# Fitting a nanobody to ribosomal protein uS17

The binding site on small ribosomal subunit protein uS17 posed a mixed chemical problem. An exposed strand offered backbone hydrogen bonds, aliphatic and aromatic side chains offered surface to bury, and acidic and basic groups lay close together, so that a binder charge attracted to one might be repelled by its neighbour.

Target sequence: MRVLTYSSVPKTVLNVKPPKTNCNDPVCPFHGSLGVRGRVFEGTVAASKSPKTVSVARAYLHFDRKYNRYERRRSRTLAHNPPCIAAGTGDKVVFAECRPLSKEVAFVLVEKKGSIS

Starting nanobody (VHH) sequence: QVQLQESGGGLVQAGDSLRLSCTTSGSISSIKLTGWFRQAPGEEREFGASITRNGSAFYADSVKGRFTISRDNAKNTVYLQMNSLKAEDTAVYYCAASKNLYIDYSYDYDYWGQGTQVTVSS

All structures and binding effects described here were predicted by evaluating computer-built interfaces, and none was measured. Residues are numbered sequentially along each chain, without an antibody numbering scheme.

In the starting model, Leu101 and Ile103 of the binder's CDR3 loop formed backbone hydrogen bonds with target Leu61 and Ala59. Binder Asp104 and Asp108 formed salt bridges with target Arg72 and Arg58, while the CDR2 loop rested against target Leu61 and Tyr70. Each variant was built from the best design so far and compared with it.

## 1. N54T

The CDR2 change N54T underperformed the starting design in silico. Binder Asn54 had rested against target Tyr70. Threonine branches closer to the backbone and may have suited the loop less well, but the variant could not be placed reliably, so the cause remained uncertain.

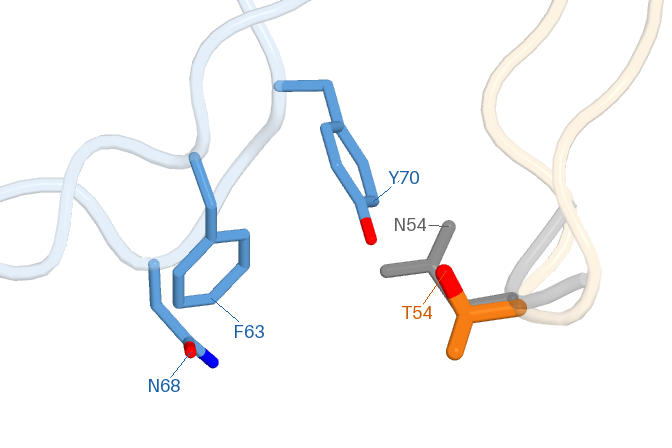
N54T is shown near target Phe63, Asn68 and Tyr70, with the old side chain gray, the new one orange and target residues blue. In every panel, a dashed line is a polar contact in that particular model; some don't hold up in repeat predictions, and the text doesn't count them.

## 2. I103Y

I103Y, in CDR3, was predicted to destabilize the complex. Binder Ile103 had touched target Leu61 and Arg72 while pairing its backbone with Ala59. Tyrosine contacted all of these and target Tyr60, but the backbone hydrogen bond disappeared, as did the salt bridge from binder Asp104 to target Arg72. The larger ring probably gained surface at the expense of well-aligned polar interactions.

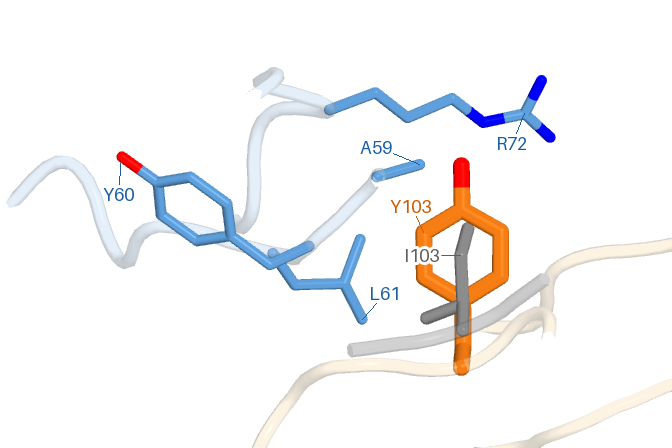
I103Y is shown with target Ala59, Tyr60, Leu61 and Arg72.

## 3. F58M

With F58M, the binder underperformed in silico by a wide margin. Its CDR2 residue Phe58 had lain against target Leu61, and no dependable binding arrangement emerged with methionine. Both side chains are hydrophobic, which suggested that the flat, rigid shape of the ring mattered.

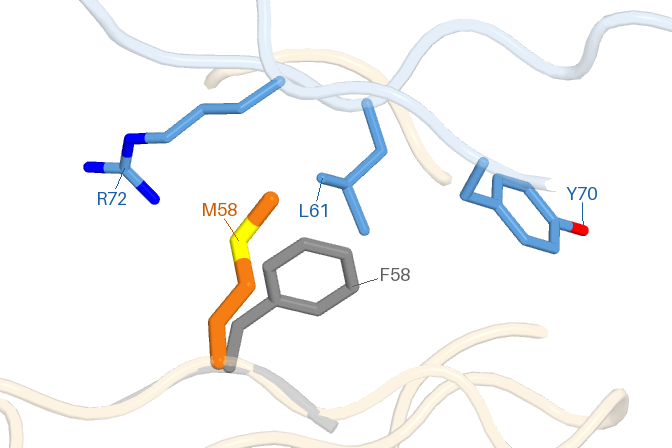
F58M is overlaid on the earlier design's pose beside target Leu61, Tyr70 and Arg72.

## 4. D108Y

The CDR3 change D108Y was predicted to stabilize the complex and was carried forward. Binder Asp108 gave up its salt bridge with target Arg58, and the tyrosine instead lay against target Glu42 and hydrogen-bonded to its backbone. In CDR2, Ser56 gained a hydrogen bond to the backbone of target Tyr70, and Phe58 reached target Glu71. Together these gains apparently outweighed the lost charge pair.

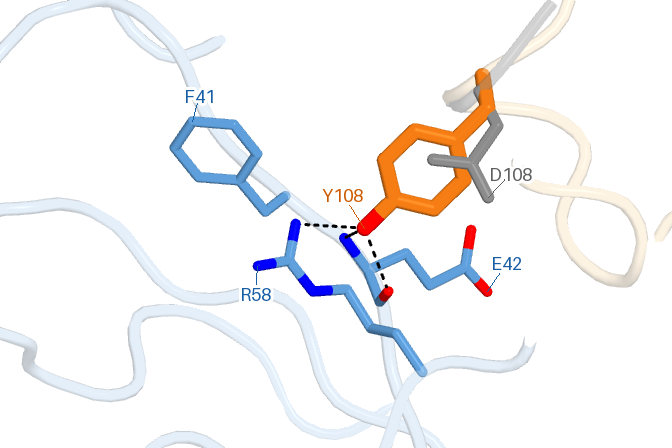
D108Y is shown with target Phe41, Glu42 and Arg58.

## 5. F58S/Y105F

F58S/Y105F underperformed the D108Y design in silico. Binder Phe58 had covered target Leu61, Tyr70 and Glu71, whereas serine only grazed Leu61. In CDR3, Phe105 kept the ring contacts with target Glu42, Gly43 and Lys92 and added Ile116, but lost tyrosine's hydrogen bonds to Thr44. Binder Ser56 also lost its hydrogen bond, although Ile103 gained contact with target Ala59 and Tyr60. Either the missing ring or the missing hydroxyl could have been responsible.

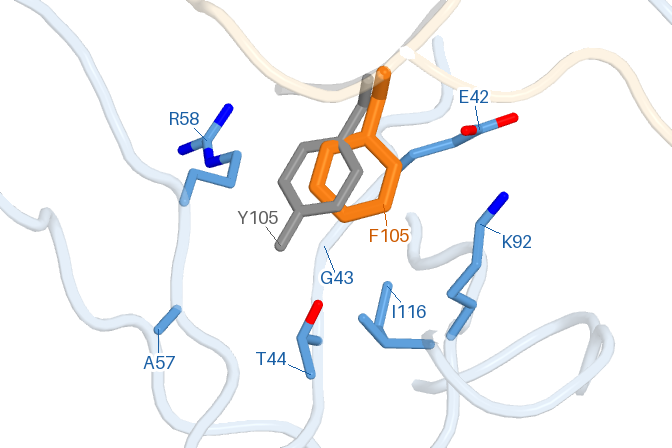
Y105F is shown with target Glu42, Gly43, Thr44, Lys92 and Ile116.

## 6. L101W/Y107H/Y108E

Together, L101W/Y107H/Y108E were predicted to destabilize the complex. Binder Trp101 reproduced leucine's contacts with target Leu61 and Tyr70 without finding new partners. Binder His107 stayed against target Val40 and Glu42 and added a hydrogen bond to the latter, while Glu108 traded tyrosine's contacts for a salt bridge with target Arg58. The CDR2 contacts gained in variant 4 vanished, and binder framework residue Glu44 approached the like charge of target Glu111. These indirect costs may have exceeded the local gains.

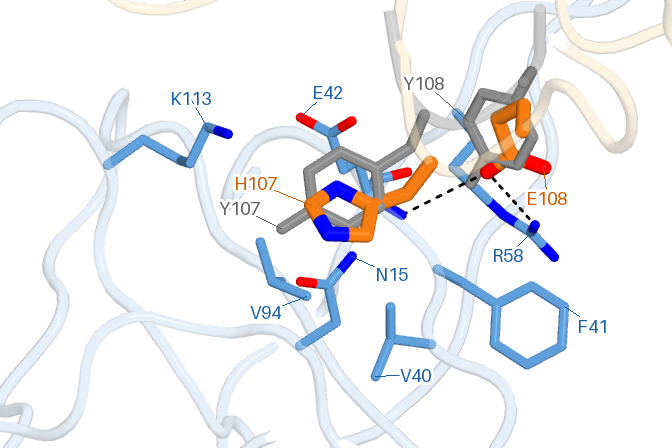
Y107H and Y108E are shown with target Val40, Glu42 and Arg58.

## 7. N54M/Y102K

The N54M/Y102K variant underperformed in silico. Binder Met54 touched target Phe63 in place of Tyr70, and nearby Ser56 lost its hydrogen bond. In CDR3, Tyr102 had lain against target Arg58 and Tyr60, but lysine brought a positive charge close to that arginine. Repulsion was a plausible contributor, though it could not be separated from the CDR2 change.

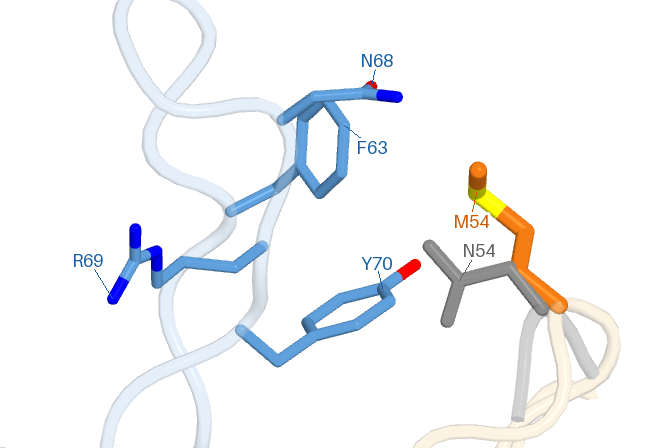
N54M is shown with target Phe63, Asn68, Arg69 and Tyr70.

## 8. I103T/S106E/Y107R

I103T/S106E/Y107R outperformed the best design so far in silico, and all three changes were kept alongside D108Y. Binder Thr103, branched like isoleucine, lost contact with target Arg72 but retained Leu61 and the backbone bond to Ala59. Binder Ser106 had only brushed target Glu42, whereas glutamate formed a salt bridge with target Lys113, despite lying near the negative Glu42.

Binder Arg107 covered target Val40 and Glu42 as tyrosine had, and also touched Val94, hydrogen-bonded to the backbone of Asn15 and formed a salt bridge with Glu111. Arginine's hydrocarbon stem and charged tip seemed well suited to a nonpolar patch with an acidic rim, although no change was tested alone.

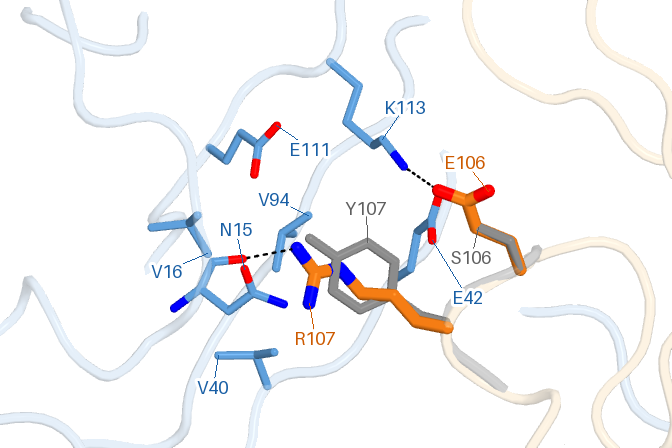
Y107R and S106E are shown with target Asn15, Val40, Glu42, Val94, Glu111 and Lys113.

## 9. S56P/Y102W/Y108R

S56P/Y102W/Y108R was predicted to destabilize the complex greatly. Its placement was unreliable, leaving only the earlier contacts as a guide. Proline removed the hydroxyl of binder Ser56, which had bonded to the backbone of target Tyr70, and restricted the loop. Binder Tyr102 and Tyr108 had both touched target Arg58, so the variant also put extra bulk and a positive charge near that arginine. Any of these could have contributed.

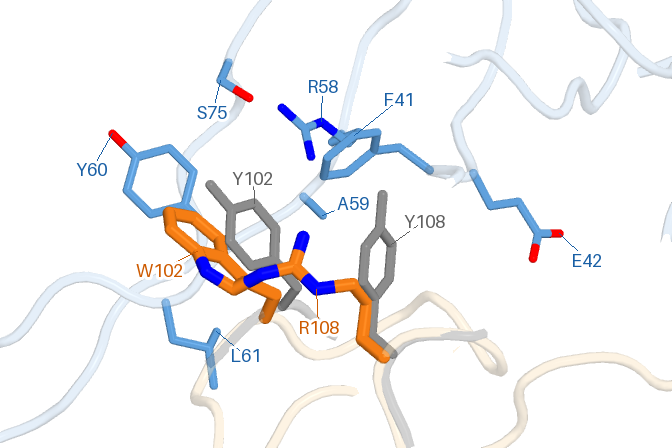
Y102W and Y108R are overlaid on the earlier design's pose near target Glu42, Arg58 and Tyr60.

## 10. D104Q/R107W/Y108E

D104Q/R107W/Y108E underperformed severely in silico and gave no trustworthy model of the complex. The changes removed the charges that had paired binder Asp104 with target Arg72 and binder Arg107 with target Glu111. They also removed the Tyr108 ring from target Phe41, Glu42 and Arg58. CDR3 had probably lost too much support at once.

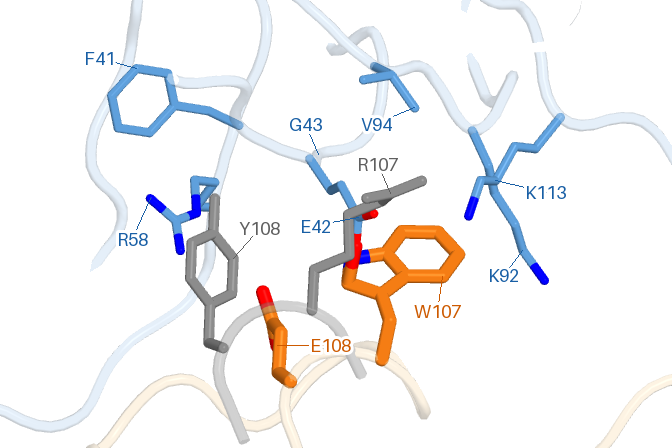
R107W and Y108E are shown with target Phe41, Glu42, Arg58 and Val94.

## 11. F58S/R107S

A large destabilization was predicted for F58S/R107S. Binder Ser58 hydrogen-bonded to target Arg72, and binder Ser107 to target Glu42, but the broad coverage of the old side chains and the salt bridge to target Glu111 were gone. Binder Leu33 and Thr103 also left target Leu61, and Glu106 parted from target Lys113, although Tyr105 gained contact with target Lys92. Small polar side chains appeared to be poor substitutes even when they found partners.

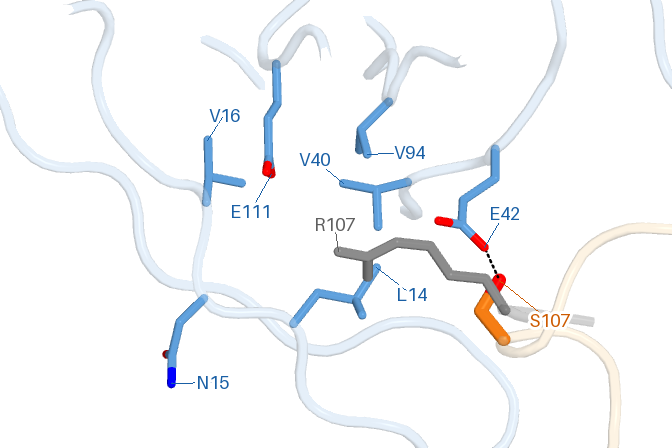
R107S is shown with target Asn15, Val40, Glu42, Val94 and Glu111.

## 12. N54D/T103I/R107Y

N54D/T103I/R107Y, which restored two starting residues, underperformed in silico. Binder Asp54 stayed against target Tyr70 but lacked the hydrogen bond that Asn54 had by then made to the backbone of target Asn68. Binder Ile103 regained target Arg72 but lost the backbone bond to Ala59. Binder Tyr107 covered target Val40, Glu42 and Val94 without arginine's links to Asn15 and Glu111. With binder Leu33, Ser56 and Phe58 also losing contacts, the cost may have been spread across the interface.

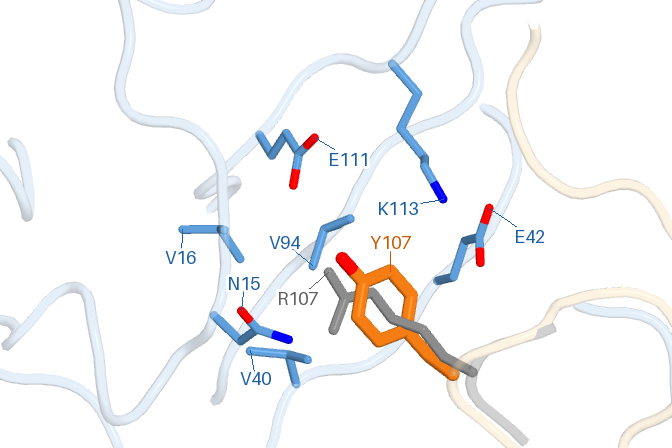
R107Y is shown with target Asn15, Val40, Glu42, Val94 and Glu111.

## 13. S56V/D104L

S56V/D104L was predicted to destabilize the complex strongly, and its binding geometry was unresolved. Both changes replaced polar groups with hydrocarbon. Valine could not supply binder Ser56's side-chain hydrogen bond to target Tyr70, nor leucine the salt bridge from binder Asp104 to target Arg72, which offered a likely explanation.

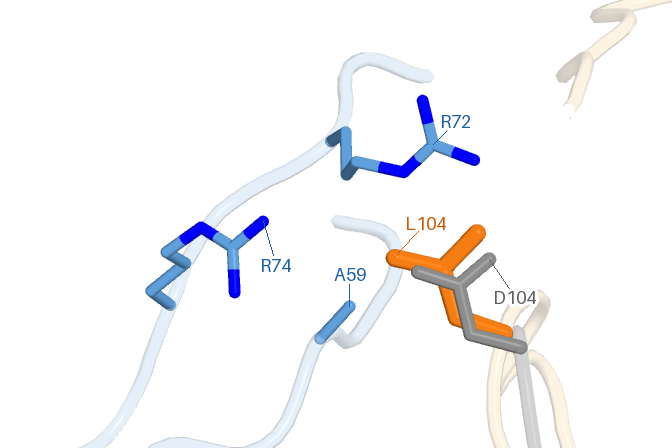
D104L is overlaid on the earlier design's pose beside target Ala59, Arg72 and Arg74.

## 14. T103W/R107Q

With T103W/R107Q, the design greatly underperformed in silico and could not be positioned with confidence. Tryptophan at binder position 103 may have disturbed the backbone pairing with target Ala59, as tyrosine had. Glutamine at binder position 107 was shorter than arginine and had no charge to offer target Glu111.

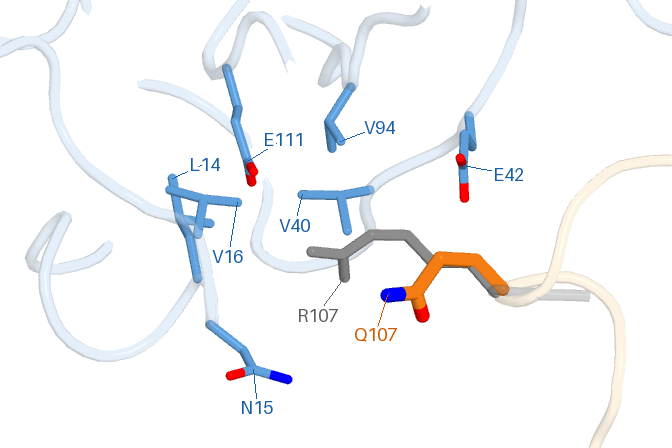
R107Q is overlaid on the earlier design's pose near target Asn15, Val40, Val94 and Glu111.

## 15. F58N/Y59T/R107N

The prediction for F58N/Y59T/R107N was a much less stable complex, with no reliable structure. Binder Phe58 had spanned target Leu61, Tyr70, Glu71 and Arg72, and Arg107 had stretched across to target Glu111. Asparagine was probably too small for either role. Binder Tyr59 had only skimmed target Arg72, so its contacts said little about its share.

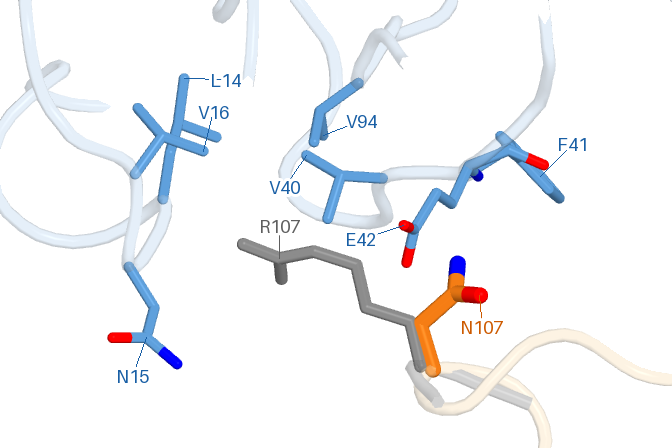
R107N is overlaid on the earlier design's pose near target Asn15, Val40, Glu42 and Val94.

## 16. D104L

D104L alone underperformed the best design so far by a large margin in silico. Binder Asp104 had touched target Ala59 and paired with Arg72, and leucine yielded no credible placement. This change was therefore sufficient for a large loss without the S56V of variant 13, most likely because it removed the arginine's charged partner.

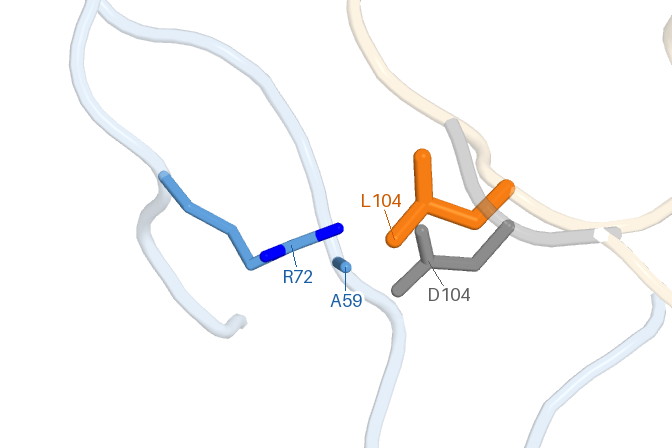
D104L is overlaid on the earlier design's pose beside target Ala59 and Arg72.

## 17. T52Y/N54F

T52Y/N54F was predicted to destabilize the complex severely. Binder Thr52 and Asn54 had both rested against target Tyr70, with Asn54 also bonding to the backbone of target Asn68. Two aromatic rings may have crowded this part of CDR2, but the model was too uncertain to show it.

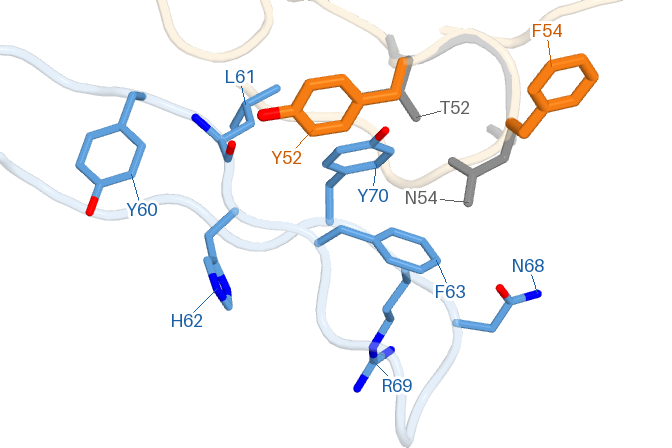
T52Y and N54F are overlaid on the earlier design's pose near target Phe63, Asn68 and Tyr70.

## 18. Y102W/Y108D

Y102W/Y108D outperformed the best design so far in silico, and both changes were kept. Binder Trp102 retained tyrosine's contacts with target Arg58 and Tyr60 and extended to Ala59 and Ser75. Binder Asp108 gave up the contacts with target Phe41 and Glu42 and restored the salt bridge to Arg58.

Tyrosine had been preferred to aspartate in variant 4, so either tryptophan paid for the reversal or the altered loop now favored the charge pair. The result also suggested that Y102W had not been the main difficulty in variant 9.

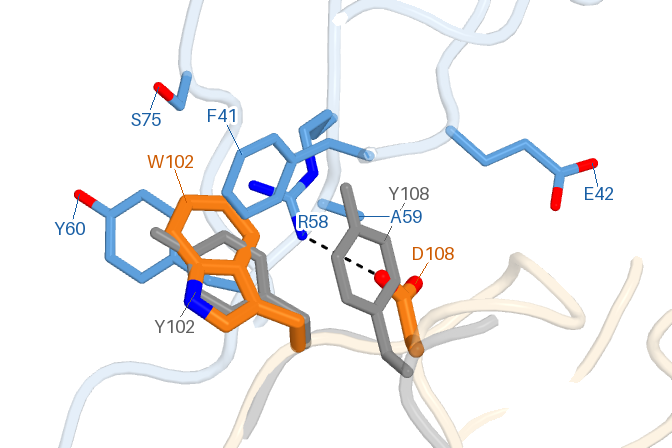
Y102W and Y108D are shown with target Glu42, Arg58, Ala59, Tyr60 and Ser75.

## The resulting design

Variant 18 was the best overall and far outperformed the starting nanobody in silico. It carried Y102W/I103T/S106E/Y107R, all in CDR3, with position 108 back at its original aspartate.

Final sequence: QVQLQESGGGLVQAGDSLRLSCTTSGSISSIKLTGWFRQAPGEEREFGASITRNGSAFYADSVKGRFTISRDNAKNTVYLQMNSLKAEDTAVYYCAASKNLWTDYERDYDYWGQGTQVTVSS

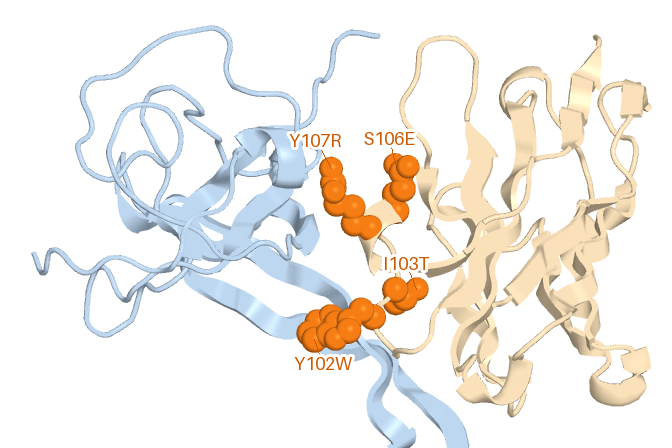
The whole final complex is shown with the target pale blue, the binder pale orange and the side chains that differ from the start as orange spheres.

## What this target wants from a binder

The predictions favored a CDR3 whose backbone paired with target Leu61 and Ala59 through binder positions 101 and 103, with leucine at the first and a compact, branched residue at the second. Beside these, they favored a broad aromatic ring at 102 over target Arg58 and Tyr60, and retained a tyrosine at 105 that hydrogen-bonded to target Thr44.

Charges were best matched locally. Binder Asp104 paired with target Arg72, Glu106 with target Lys113, and Arg107 with target Glu111 after crossing a valine patch. The evidence was most direct for Asp104, since positions 106 and 107 changed only in combinations. Binder position 108 accepted aspartate or tyrosine, depending on the accompanying changes.

In CDR2, the predictions favored phenylalanine at 58 and the small polar residues Thr52, Asn54 and Ser56 around target Tyr70. Single changes argued against losing the ring at binder position 58, replacing the acid at 104 with hydrocarbon, or placing a bulky ring at 103 or threonine at 54. Combined changes argued, less directly, against positive charges beside target Arg58, large side chains at binder positions 52 and 54, and neutral replacements for binder Arg107.